The target was a hemerythrin-like domain-containing protein from Defluviicoccus sp.

Target sequence: MNVGRLEWSDHLRTGIGQLDDGHKELIDLYNRIVWLCGHDPSRSDLCERIRSFVNYGRHHFRQEEEYMIELHYPDYVSHKLEHDRLLQDAEDFIENLGGSLQLSEGEAILKYFRHWLLRHIATDDKKLKDFSVASAT

Starting minibinder sequence: GPAATLARLEAAESIREALELIGENVLGDIEREELEAYIDVAESLAGLPLSPDFFRRPFQNFILSYNPSVDPEDVRAYGEAYARLVARRKAR

Modelled complex:
Amino acid sequence: MNVGRLEWSDHLRTGIGQLDDGHKELIDLYNRIVWLCGHDPSRSDLCERIRSFVNYGRHHFRQEEEYMIELHYPDYVSHKLEHDRLLQDAEDFIENLGGSLQLSEGEAILKYFRHWLLRHIATDDKKLKDFSVASAT
Amino acid sequence: GPAATLARLEAAESIREALELIGENVLGDIEREELEAYIDVAESLAGLPLSPDFFRRPFQNFILSYNPSVDPEDVRAYGEAYARLVARRKAR
């Protein structure tokens, strides 16, 4: 087993309800794919679940970007660049591996997503949280 | 500097060596634990049956995530050197 689960914890909390809900859903979708990897997935099912994760991530990033625009967030451009870079990488992997994934391929992609998601929440989203708290007070 | 870092990256013989060079010379204050975690990710990604060029952008994105002020031309060159390293690895 090359992929670990994610657990929601309070240090991930932004305090912004819709963003926290989106992060919890991303973690849930990720963990469902980890479970699938441990239960003999068909190659097409694995690919479809990873696509669904990426599609939800795109939706969540758009919500985050809309929130940043509403706040007049000064680091909007750099934060959006991080979103765009991840989505580009994810789309490149999926598109060029075809409509199916071997288990080892799915696990490698999940390791990439896990690392990126944890870092993004802990850094870029924390900065957004800190700005939103300062702006409210 | 960047030219010395690039020369060493071109000579690197493993993904670990490449990422340690980048970590020490480019990524500023990256924690050892974070660098180790990404080395594991990079080894796994390089195992994907994709042409080496597909690993250039994730490597560049990793650099920019930890140090967004790196000169874009240096990042491009580091990514190209990394793609050549992956190609050598796949050829073995």

Every structure and binding change described here was computed by a predictive model, not measured.

## Trial 1: Glu34Tyr + Ser44Asp

In binder helix 3, Glu34 grazed target His115, while Ser44 lay against target Ala108 and hydrogen-bonded to Lys111. Computationally, the binder carrying both swaps bound less well than the starting design. Asp44 formed a salt bridge with Lys111, but binder Leu48 and Leu50 lost nonpolar contacts, which may have outweighed it.

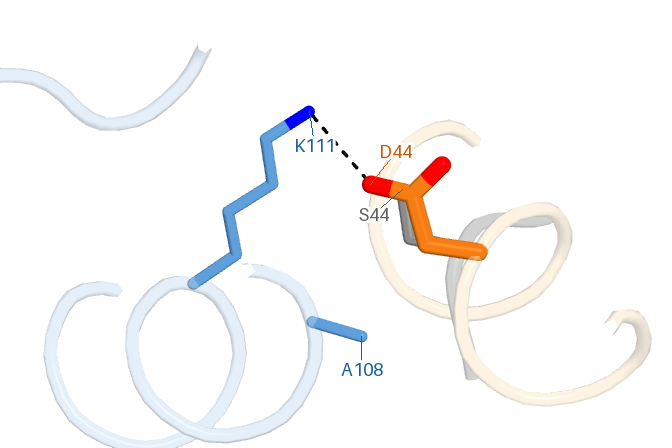
Ser44Asp beside target Ala108 and Lys111, with the old side chain gray, the new one orange and target residues blue. Here and below, any dashes link polar atoms that lie close in one sampled model; a bond that most other predictions lack is treated as absent in the text.

## Trial 2: Ser69Asp

Ser69, in a binder loop, had no lasting contact with the target. The Ser69Asp form was predicted to grip about as tightly as the starting design. The aspartate found no partner either, which probably explains the indifference.

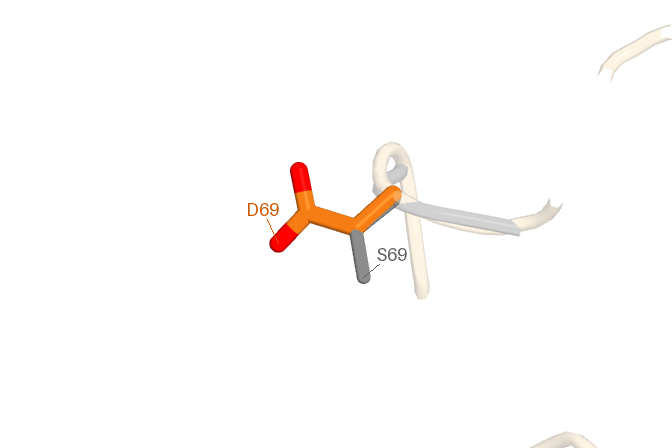
Ser69Asp, with no target residue near enough to draw.

## Trial 3: Tyr66Arg

Tyr66, in binder helix 4, rested on target Arg119. The prediction for Tyr66Arg was essentially unchanged binding. The arginine only brushed Arg119, suggesting that the ring's packing was dispensable.

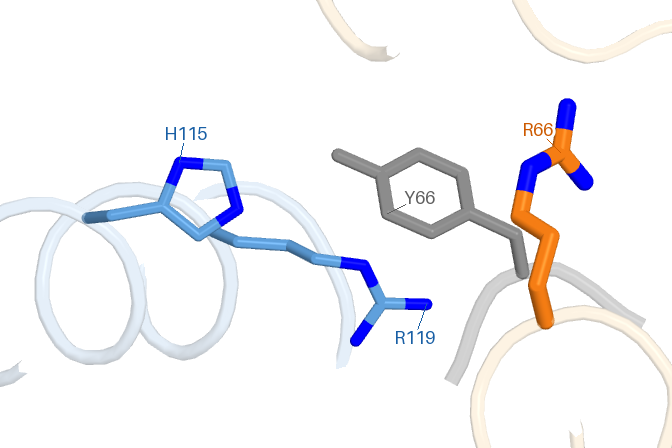
Tyr66Arg near target His115 and Arg119.

## Trial 4: Val41Lys + Ser44Leu

Val41, in binder helix 3, nestled among target Lys111, Tyr112 and His115, and Ser44 met Ala108 and Lys111. For this variant, the modelled interface bound far worse than the starting one. No reliable binding arrangement emerged. Placing a positive charge beside target Lys111 was a plausible cause, although the bulkier leucine may have contributed.

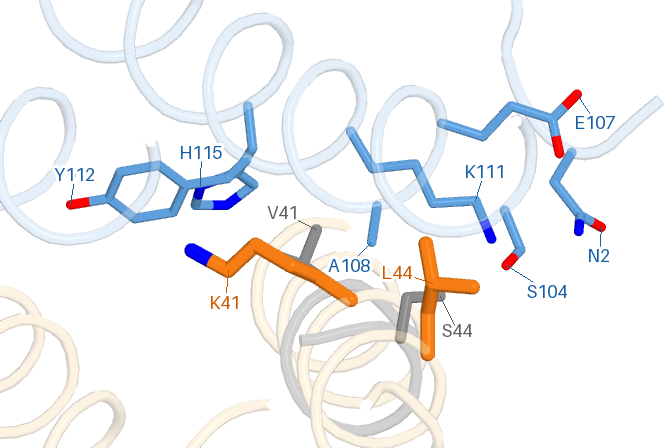
Val41Lys + Ser44Leu laid onto the earlier design's pose, near target Ala108, Lys111, Tyr112 and His115.

## Trial 5: Val41Trp + Arg57Ser

These swaps replaced the same valine and, in binder helix 4, an arginine that touched target Gln88. The predicted association was far weaker than in the starting design, and the binder could not be placed with confidence. Tryptophan may have been too large for the valine's niche, but its effect was not separated from the serine's.

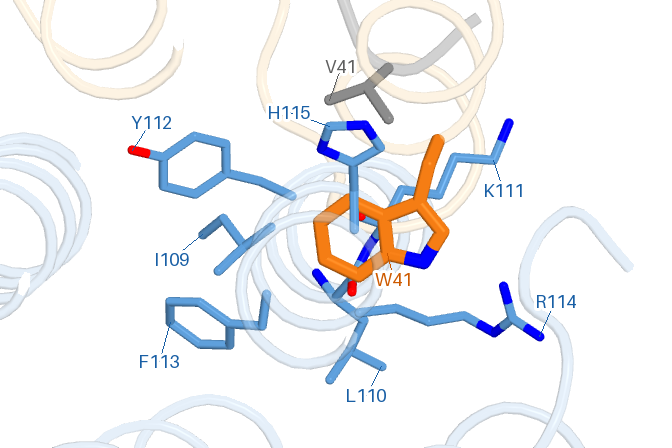
Val41Trp superimposed on the earlier design's pose, among target residues including Lys111, Tyr112 and His115.

## Trial 6: Leu45Phe + Tyr66Gln

Leu45, in binder helix 3, sat against target Phe93 and Tyr112, and Tyr66 against Arg119. The swaps were expected to leave the binder far less able to bind. Phe45 still touched both rings, Gln66 scarcely reached Arg119, and binder Pro58 lost contact with target Asp89. These modest changes did not readily explain so large a loss.

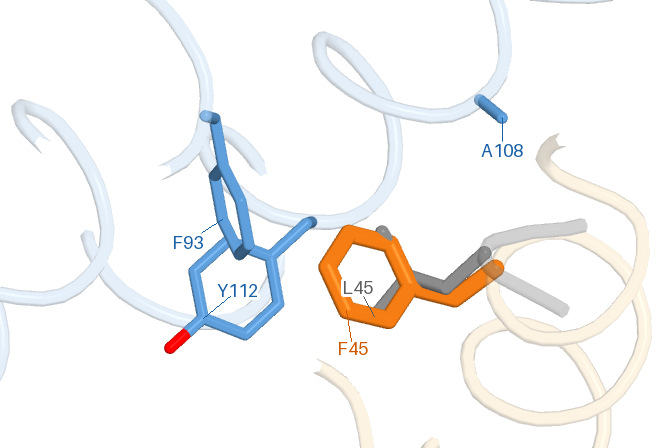
Leu45Phe beside target Phe93, Ala108 and Tyr112.

## Trial 7: Phe54Val

Phe54, in binder helix 4, leaned on target Asp92 and Asn96. Computationally, the binder carrying Phe54Val bound comparably to the starting design. The valine touched target Phe93 instead, so a new nonpolar contact may have offset those lost.

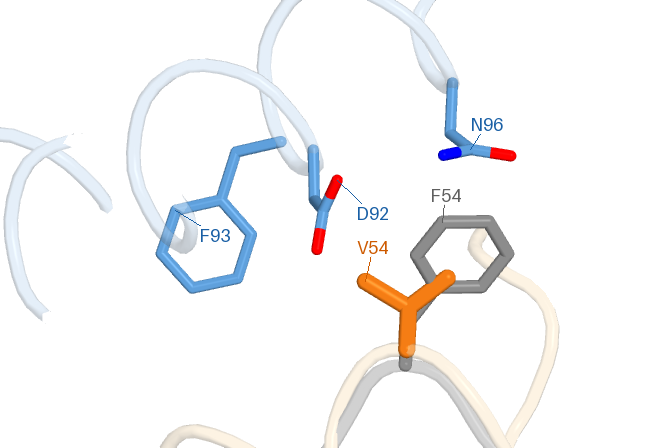
Phe54Val near target Asp92, Phe93 and Asn96.

## Trial 8: Arg57Tyr

Binder Arg57 lay along target Gln88. The Arg57Tyr form was modelled as holding the target about as tightly as before. The tyrosine merely skimmed target Asp89 and Asp92, implying that the Gln88 contact mattered little in this design.

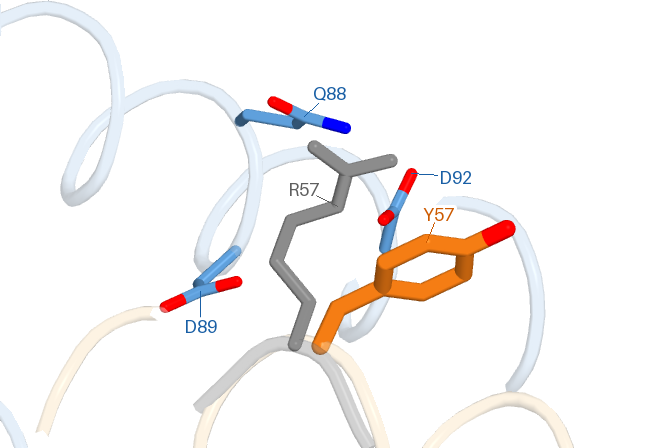
Arg57Tyr near target Gln88, Asp89 and Asp92.

## Trial 9: Leu45Lys + Leu64Arg

Binder Leu45 touched target Phe93 and Tyr112, while Leu64, in helix 4, touched target Arg85. The computed result was much poorer binding, with no dependable structure for the complex. Either swap could have been responsible, since one brought a charge to an aromatic patch and the other set two arginines together.

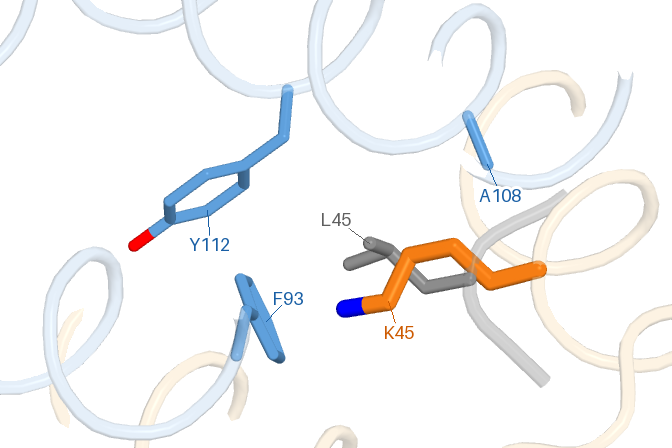
Leu45Lys laid onto the earlier design's pose, beside target Phe93, Ala108 and Tyr112.

## Trial 10: Asp40Tyr

Asp40, in binder helix 3, formed a salt bridge with target Lys111. For the Asp40Tyr variant, the interface was predicted to bind worse. The tyrosine lay against Lys111 and hydrogen-bonded both to it and to the backbone of target Asn2. These contacts apparently could not replace the attraction between opposite charges.

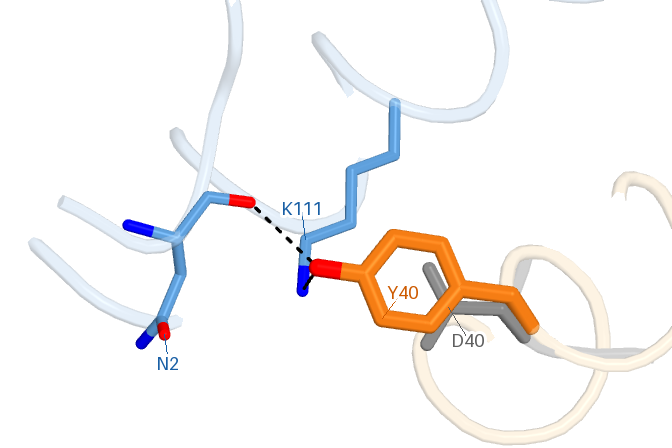
Asp40Tyr with target Asn2 and Lys111.

## Trial 11: Ser44Trp + Phe62Thr

Binder Ser44 contacted target Ala108 and Lys111, whereas Phe62, in helix 4, had no consistent target partner. The variant's modelled hold on the target was weaker than the starting design's. Trp44 spread across target Met1, Val3, Glu107, Ala108 and Lys111, but binder Tyr38 lost its packing against His115. The large ring may have shifted helix 3, or removing Phe62 may have unsettled the binder itself.

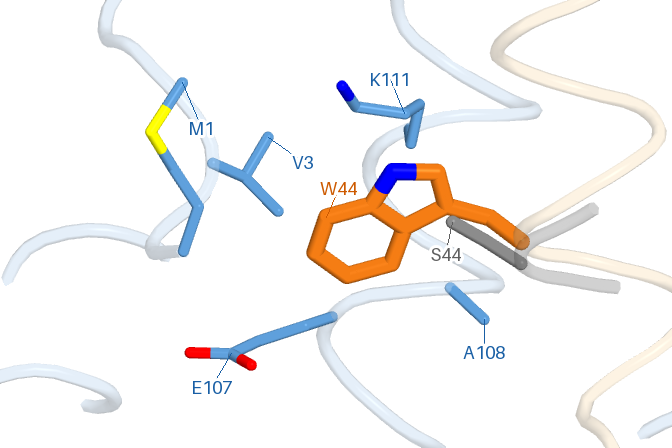
Ser44Trp among target Met1, Val3, Glu107, Ala108 and Lys111.

## Trial 12: Leu45Thr + Tyr66Arg

These swaps removed the binder's leucine from target Phe93 and Tyr112 and its tyrosine from Arg119. They were predicted to leave it much less able to bind, and its placement became uncertain. Because Tyr66Arg alone had been tolerated, Leu45Thr was the likely cause. Threonine was probably too short and polar to cover the two rings.

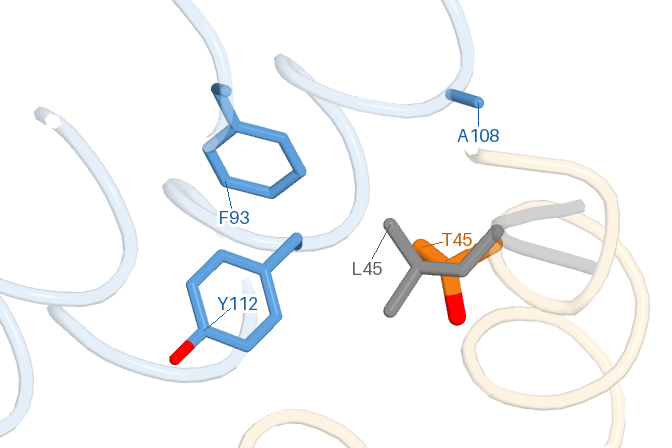
Leu45Thr near target Phe93, Ala108 and Tyr112.

## Trial 13: Tyr38Gln + Leu48Phe

Tyr38, in binder helix 3, rested on target His115, and Leu48, in the following loop, touched target Phe93, Glu105 and Ala108. Computationally, the double variant compared very unfavorably with the starting design. Without a trustworthy complex, lost ring packing at position 38 could not be distinguished from crowding at 48.

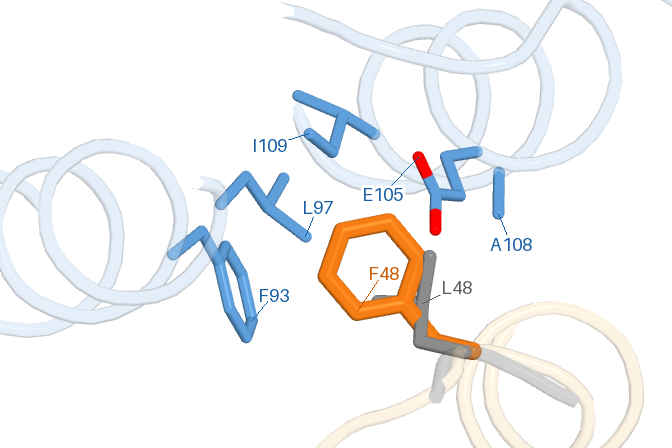
Leu48Phe among target Phe93, Leu97, Glu105, Ala108 and Ile109.

## Trial 14: Pro58Arg

No swap had yet been kept, and Pro58, in binder helix 4, touched target Asp89 and Phe93. The Pro58Arg form was predicted to grip more tightly and became the best design so far. Arg58 reached target Tyr112, and binder Phe54 picked up Asp89 and Phe93, although some contacts elsewhere were lost. The longer reach may have helped, as may removing a proline, which tends to strain helices.

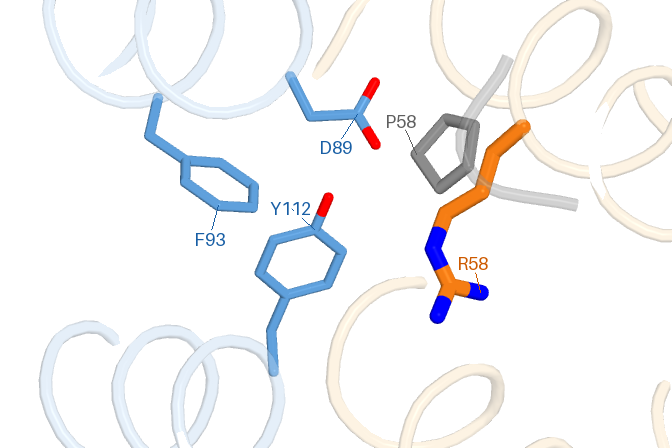
Pro58Arg beside target Asp89, Phe93 and Tyr112.

## Trial 15: Leu48Ile + Leu50Phe

In the binder loop, Leu48 now touched target Glu105 and Ala108, and Leu50 touched Phe93. The prediction for the pair was poorer binding than in the best design so far, so neither swap was kept. Phe50 reached target Asn96 and Leu97 as well, but Ile48 lost Ala108, and binder Asp40 no longer lay against target Lys111. The reshaped loop may have disturbed the neighboring fit.

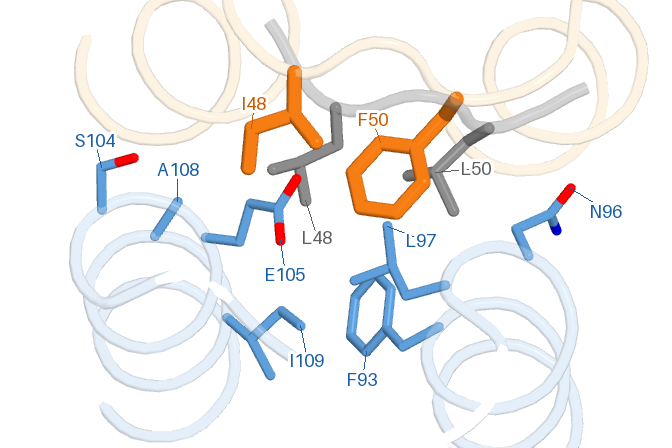
Leu48Ile + Leu50Phe near target Phe93, Asn96, Leu97, Glu105 and Ala108.

## Trial 16: Arg58Tyr + Tyr66Leu

Binder Arg58 rested on target Tyr112, while Tyr66 touched and hydrogen-bonded to target Arg119. The computed association was stronger than in the best design so far, and both swaps were carried forward. Tyr58 kept the Tyr112 contact, Leu66 had no stable partner, and binder Tyr38 regained target His115. Pairing two aromatic rings was a plausible benefit, although neither swap was tested alone.

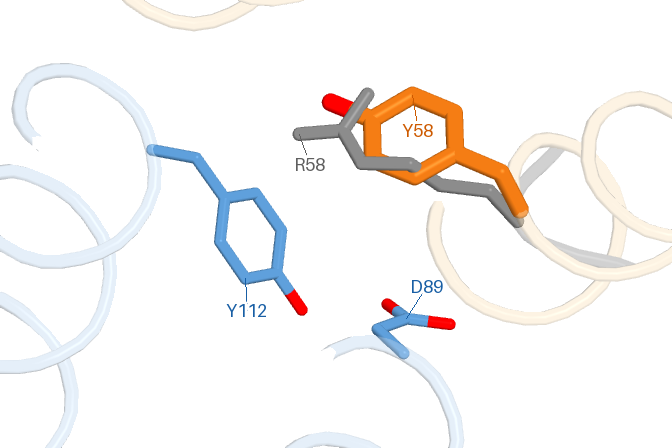
Arg58Tyr with target Asp89 and Tyr112.

## Trial 17: Ser44Ala + Pro49Asp

Binder Ser44 still touched target Ala108 and hydrogen-bonded to Lys111, and Pro49, in the loop, met target Leu97. The swaps were expected to leave the binder better able to bind, and both joined the best design so far. Ala44 kept the Ala108 contact without the hydrogen bond, and Asp49 only grazed target Asn96 and Leu97. That bond seemed expendable, but the contacts did not explain the gain or assign it to either swap.

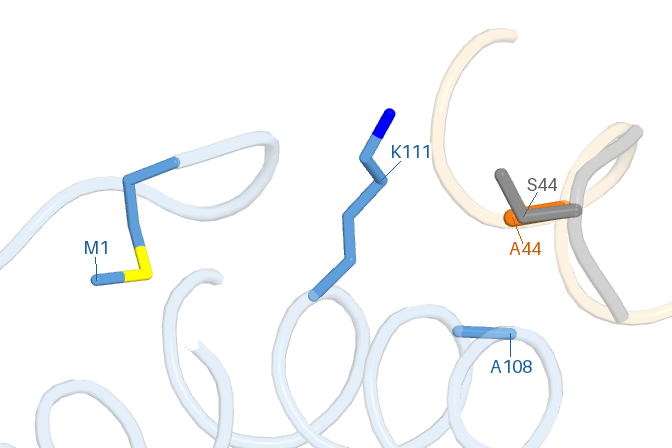
Ser44Ala near target Met1, Ala108 and Lys111.

## Trial 18: Ser69Asp

Binder Ser69 still had no regular target partner. Computationally, the binder carrying Ser69Asp bound comparably to the best design so far, and the swap was not kept. The aspartate again made no lasting contact, consistent with a position outside the interface.

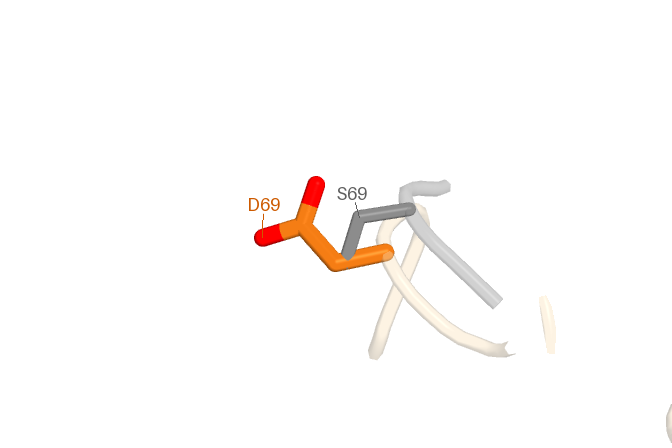
Ser69Asp, with no target residue within drawing distance.

## What the predictions favor

The best design overall carried Ser44Ala + Pro49Asp + Pro58Tyr + Tyr66Leu. It was predicted to bind far better than the starting design, through a confidently modelled interface.

Final sequence: GPAATLARLEAAESIREALELIGENVLGDIEREELEAYIDVAEALAGLDLSPDFFRRYFQNFILSLNPSVDPEDVRAYGEAYARLVARRKAR

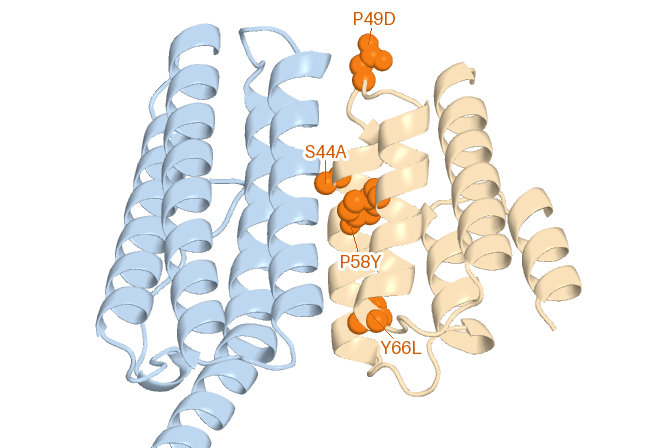
The final complex, with the target pale blue, the binder pale orange and side chains that differ from the start as orange spheres.

The predictions favored a nonpolar center on target Phe93 and Tyr112, supplied by medium-sized aliphatic side chains at binder Val41 and Leu45. Every variant altering either fared far worse, though each carried a second swap. Position 58 did better with a side chain that reached Tyr112, with tyrosine in the best design. Around this center, the favored binder had an acidic Asp40 for target Lys111, a small residue at 44 against Ala108, an aromatic Tyr38 on His115 and Arg119, and leucines at loop positions 48 and 50.

Polar contacts completed the modelled interface: binder Arg57 formed salt bridges with target Asp89 and Asp92, while the untested Asn61 and Ser65 hydrogen-bonded to target Arg85. Binder positions 54, 57, 66 and 69 each tolerated a single swap in the starting design. The predictions argued against charge or extra bulk at 41 and 45, a short polar residue at 45, and giving up the salt bridge at 40 for a larger side chain that merely touched more of the target.